# Reading the interface between a minibinder and a DUF4224 protein

The target, a DUF4224 domain-containing protein from Bradyrhizobium: MASETEILTDEECASLLLVGNVPVNGRAPLIPAAHRDRLIALGYVVHLTGRLRMTTQGRVRIYAKQLARS

The starting minibinder, 94 residues long: SEKERKEAIRKLKILLKQLQALEKQFKKYKNGPHPFAKPLLADTRNSVDFVKMVLKEYANDAEALKAVVEYQTPIVELFQAMLVNVIAAAIAAQ

Folding the sequences together gives this model.
Amino acid sequence: MASETEILTDEECASLLLVGNVPVNGRAPLIPAAHRDRLIALGYVVHLTGRLRMTTQGRVRIYAKQLARS
Amino acid sequence: SEKERKEAIRKLKILLKQLQALEKQFKKYKNGPHPFAKPLLADTRNSVDFVKMVLKEYANDAEALKAVVEYQTPIVELFQAMLVNVIAAAIAAQ
């Protein structure tokens, strides 16, 4: 199966970052429903303990983007 | 069950200690040459706070505790692997 990590738009990546950066005592970030649904489908985000949380795969995807920028 | 709840709490406490050790290491290297040292520090601190919150707020919810163990374990493993790379970059820069 081809990797899906290379298909996110800049806006979708920004949404993933928002999910990953939410403080513990903060509310779930407001992201477009289309981004939420796609990020969950790709395995980058999961619902856990009542809110969206970034998965290991999501963290790897963010780090890969940061390497491409450097 | 109560046995499953206690086991999940035990595992989360281990993960918390691992995360706290990782936080110390990433803090040591945050101004070093690896481009991920600062993001990894921030991610690790967020994970420390998350596990602390779960242990405090979800202590009586065995299913939530188990789900967090399953969620957090591979993230700790990723951070441990990334620390190897962060240390290697610091050594190479000496």

The binder presents helices 2 and 3 to the target. One side of the target's site is helical, with T56, R59, V60 and Y63. The other offers strand residues V46, L48, R53 and M54, along with loop residues V24 and T49.

Every structure and outcome here comes from computation, with nothing measured at the bench. Each variant is compared with its parent, the best design so far.

## Helix 2, from target V24 to Y63

Would M53->Q outcompete the parent? Plausibly not; the two are predicted to be evenly matched, so the parent stays. Methionine and glutamine both rest against target V24, which suggests that a polar side chain of similar length can serve here.

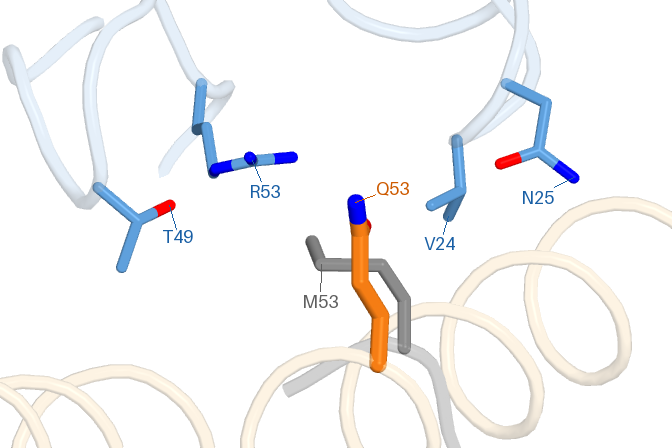
M53->Q near target V24, N25, T49 and R53, with the old side chain gray, the new one orange and target residues blue. The close-ups each come from a single predicted structure, whose polar contacts are dashed; some don't hold up in repeat predictions, and the text doesn't count them.

Is D43->N + M82->R a better binder, a worse one, or equivalent? Far worse, by prediction. Binder D43 forms a salt bridge with target R59 and a hydrogen bond to Y63, which binder M82 only grazes from helix 3. The variant cannot be placed reliably. Removing a negative charge and adding a positive one may both suit this patch poorly, but their effects are not separated.

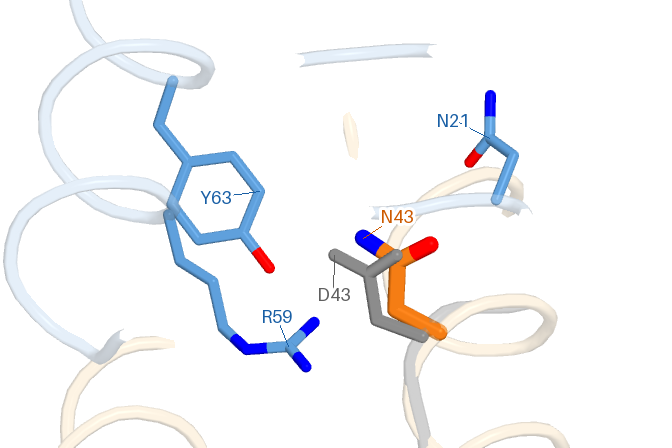
D43->N near target N21, R59 and Y63, with the variant laid onto the parent's pose.

Does D49->Y + F50->W leave binding unchanged? No, predicted binding goes down. The tyrosine keeps the aspartate's contact with target V24 and reaches N25. Where phenylalanine lies against target T49 and R53, tryptophan meets V24, L48 and R53 and hydrogen-bonds to T49. These broader contacts do not explain the decline, and either substitution could be responsible.

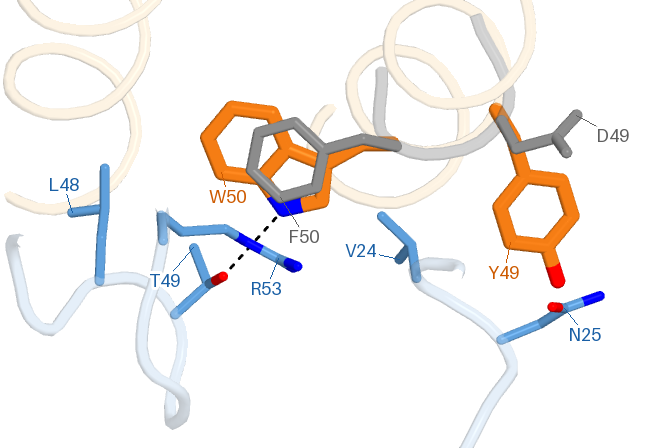
D49->Y + F50->W among target V24, N25, L48, T49 and R53.

What would you expect from D43->I? Expect much weaker binding. Isoleucine can form neither the salt bridge to target R59 nor the hydrogen bond to Y63, and no trustworthy arrangement of the complex emerges. This lone substitution points to the aspartate as an anchor.

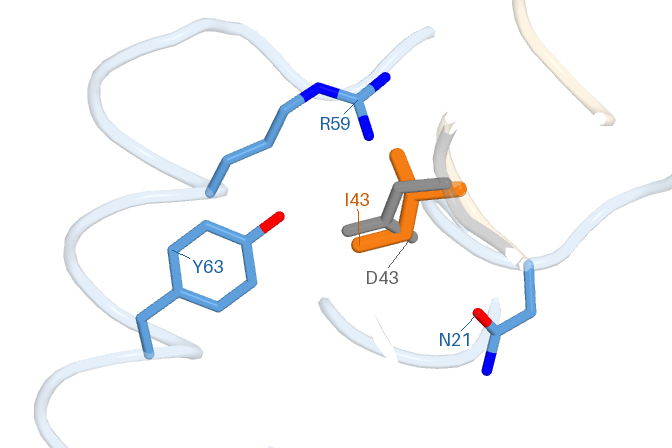
D43->I overlaid on the parent's pose, beside target N21, R59 and Y63.

## Helix 3 and the patch around target R59

How would you summarise the consequence of A67->F + L78->K? Sharply reduced binding is predicted, and the binder's placement becomes uncertain. In the parent, A67 just brushes target L48, while L78 nestles against target T56 and V60. A bulky ring might crowd the first spot, or a charge might spoil the second; the pair cannot tell us which.

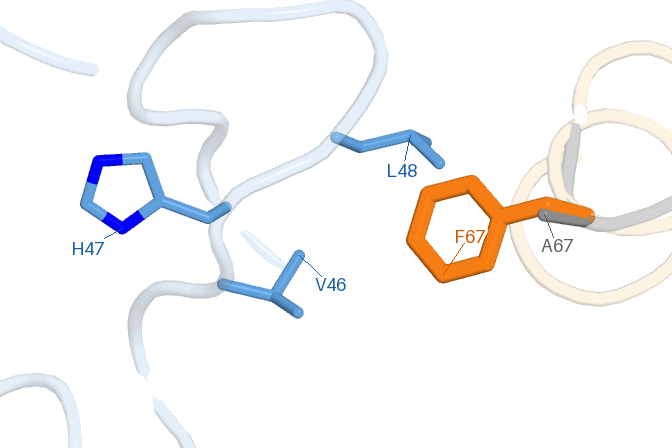
A67->F near target V46, H47 and L48, with the variant superimposed on the parent's pose.

Does D43->V, back on helix 2, compromise recognition? Yes, modelled recognition suffers badly, again without a dependable pose. Valine, like isoleucine, offers no polar partner to target R59 or Y63. Both also branch close to the backbone, which helices tolerate imperfectly, but the feature shared with the asparagine variant is the missing carboxylate.

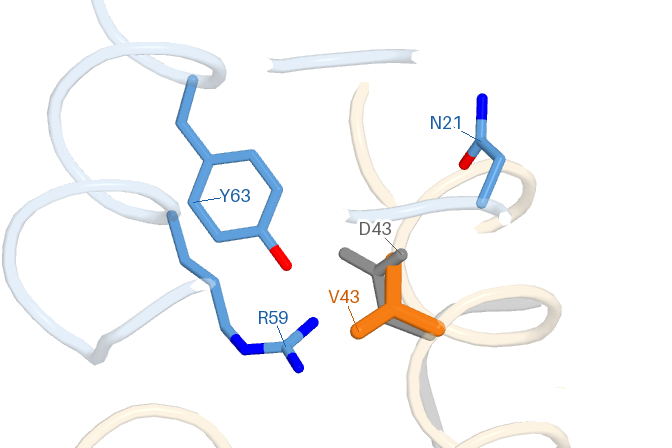
D43->V placed on the parent's pose, with target N21, R59 and Y63.

## Helix 2 along the target's loops and strands

Would F50->Y + Y58->T outcompete the parent? Yes, it is predicted to, and it becomes the new parent. At position 50, simple packing against target T49 gives way to a hydrogen bond, and the ring meets R51 as well as R53. At binder loop position 58, threonine scarcely reaches target T49, giving up tyrosine's packing and backbone hydrogen bond there. Binder N46 and Y71 also gain hydrogen bonds to target R53. The new hydroxyl at 50 looks useful, but neither substitution can be credited alone.

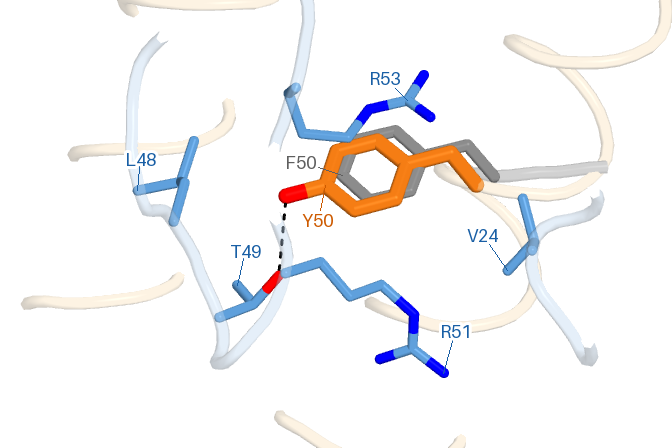
F50->Y among target V24, L48, T49, R51 and R53.

Is D49->Y on this parent better, worse, or equivalent? A far worse binder is predicted. Tyrosine again adds target N25 to the V24 contact, but binder N46 loses its hydrogen bonds to target R53 and the V22 backbone, and binder Y50 leaves target R51. The larger side chain may be displacing its neighbours from their partners.

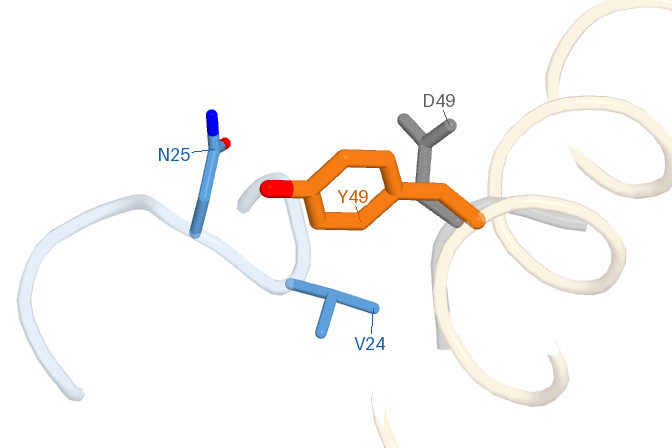
D49->Y beside target V24 and N25.

Does V54->L leave binding unchanged? No, computed binding falls. Leucine presses against target T49, which valine hardly reaches, and binder E57 gains a salt bridge with target R51. Both look favorable, so the contacts leave this result unexplained.

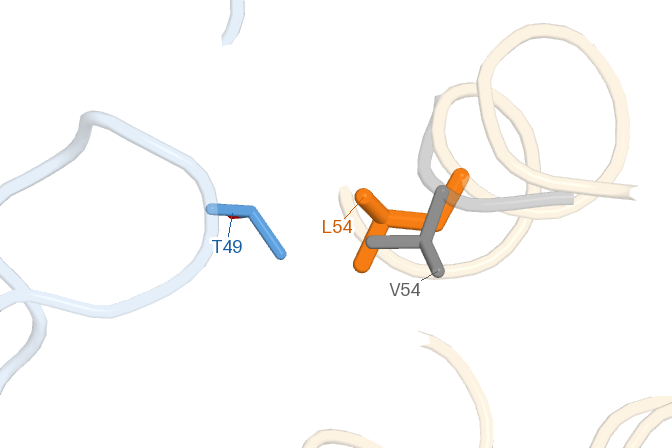
V54->L beside target T49.

What should we expect from S47->Q? Expect stronger binding, probably, and the substitution is carried forward. Serine only skims target R53, whereas the longer glutamine hydrogen-bonds to it, so reach is a likely advantage. Binder P74 and I75 gain packing against target T56 and R59 respectively, although binder D43 loses its packing on R59 and its hydrogen bond to target Y63.

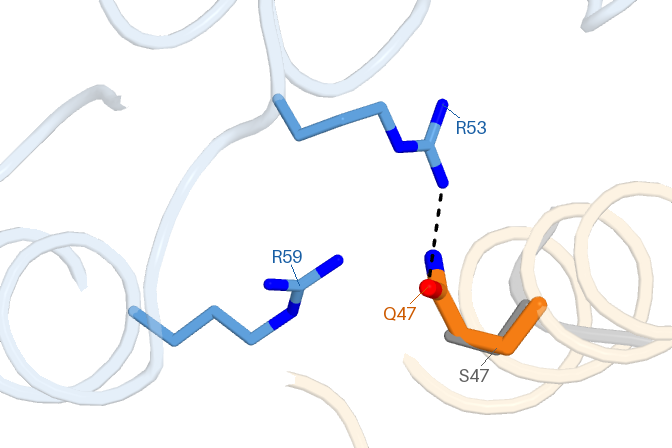
S47->Q near target R53 and R59.

## Around target L67 and M54

What does F36->L mean for binding? Enhanced binding is predicted, making this the parent. Phenylalanine, early in helix 2, touches target Y63 and Q66; leucine covers both and adds L67. Binder P35 now meets target S70, and binder D43 recovers its R59 packing and Y63 hydrogen bond, while binder M82 loses touch with Y63. The smaller hydrophobic group may let the helices settle together more comfortably.

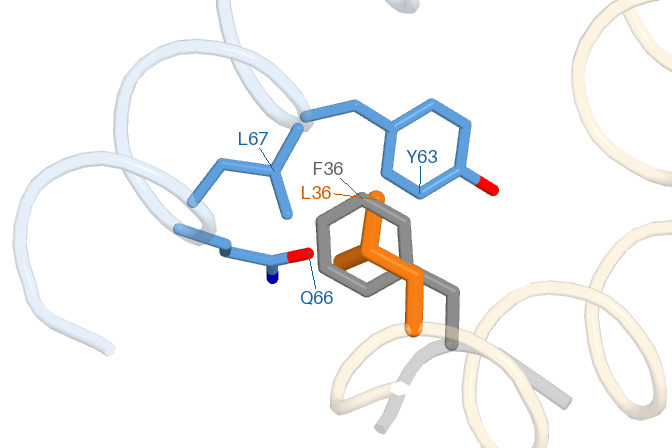
F36->L against target Y63, Q66 and L67.

Does L36->W + Y71->E compromise recognition? Yes, severely, according to the prediction. Tryptophan retains leucine's partners. Binder Y71, on helix 3, lies across target V46, L48, R53 and M54 and hydrogen-bonds to R59 and the M54 backbone; glutamate keeps only the L48 packing and makes a salt bridge with R53. Binder N46 loses its hydrogen bonds too, and P35 leaves target S70. Losing the ring is a plausible cause, though tryptophan may contribute.

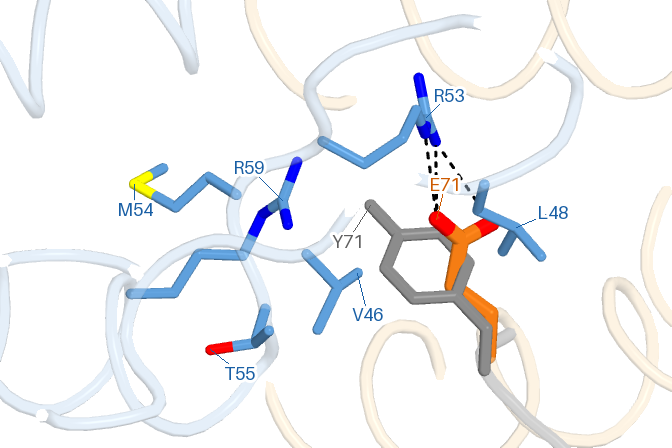
Y71->E among target V46, L48, R53, M54, T55 and R59.

Would Y71->R outcompete the parent? No, it is expected to lose by a wide margin. Arginine keeps none of tyrosine's contacts and merely grazes target T56. Binder P35, L36 and D43 also shed packing, although N46 gains a hydrogen bond to the backbone of target G20. A flexible positive side chain seems ill suited to a hydrophobic patch flanked by arginines.

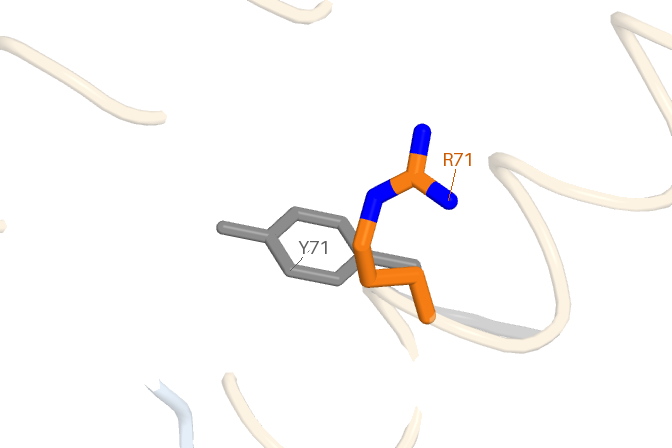
Y71->R with the parent laid onto the variant's pose and no target residue near enough to draw.

## Helix 1

Is R10->K better, worse, or equivalent? Equivalent in predicted binding, so the parent stays. Neither side chain makes a lasting contact with the target, and the exchange preserves the positive charge, leaving little reason for the interface to respond.

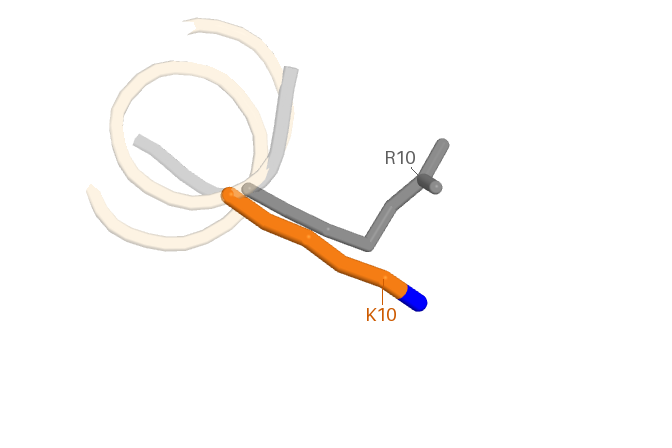
R10->K, with no target residue close enough to appear.

## Facing target T56, R53 and R59

Does I75->N leave binding unchanged? Yes, predicted binding is about the same, and isoleucine is kept. It leans on target T56 and R59 and hydrogen-bonds to T56 through its backbone. Asparagine hydrogen-bonds to both and still lies against R59, while binder Q47 gains a hydrogen bond to R59 and Y50 touches target L48. These gains may offset the lost packing.

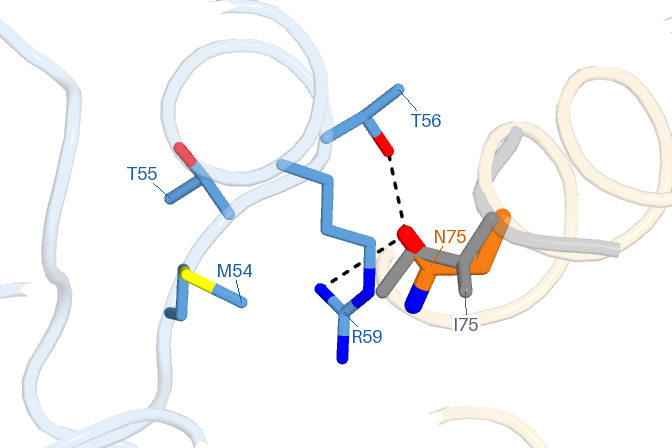
I75->N near target M54, T55, T56 and R59.

What would you expect if Q47->E were applied? Expect roughly unchanged binding, so glutamine remains. Glutamate replaces the hydrogen bond to target R53 with salt bridges to R53 and R59, and binder F79 reaches target Y63. However, binder Y71 loses its packing on target M54 and its hydrogen bond to R59, and binder I75 also leaves R59. The gains and losses appear to cancel.

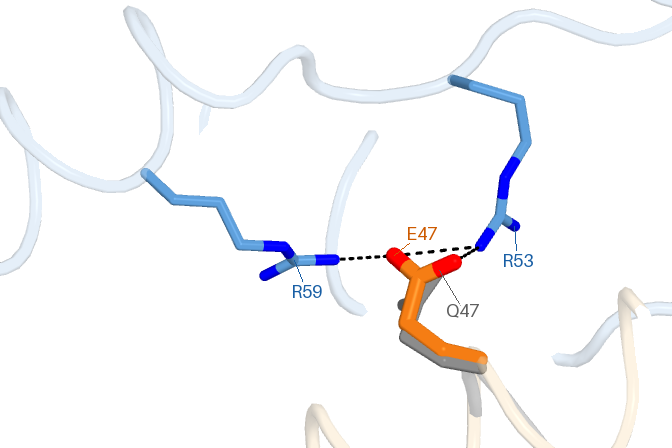
Q47->E with target R53 and R59.

## The whole interface

The best design carries F36->L + S47->Q + F50->Y + Y58->T and is predicted to bind far better than the start, through a confidently modelled interface.

Its sequence: SEKERKEAIRKLKILLKQLQALEKQFKKYKNGPHPLAKPLLADTRNQVDYVKMVLKETANDAEALKAVVEYQTPIVELFQAMLVNVIAAAIAAQ

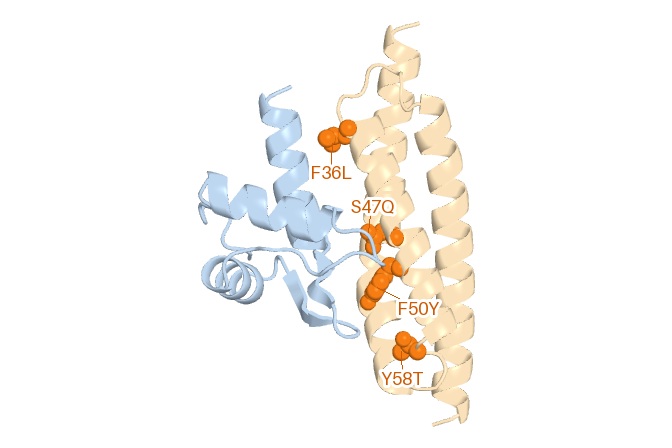
The final complex, with the target pale blue, the binder pale orange and side chains that differ from the start as orange spheres.

What, then, does this target want? The predictions favor two anchors on the binder: an aspartate at 43 facing target R59 and Y63, and a tyrosine at 71 spread over the target's strands. They also favor leucine at 36 against the target's helix, and a polar side chain at 47, glutamine or glutamate, long enough to reach target R53. Tyrosine at 50 is favored together with threonine at 58. Binder L40, V68, L78 and F79 supply surrounding hydrophobic packing, though none is varied alone, while position 53 accepts glutamine and 75 accepts asparagine.

The predictions argue against removing the carboxylate at 43, putting a charged residue at 71, or enlarging 49 to tyrosine or 54 to leucine. Extra contacts are no guarantee of stronger predicted binding, so judge each one alongside what happens to the anchors and to the hydrogen bonds of binder N46.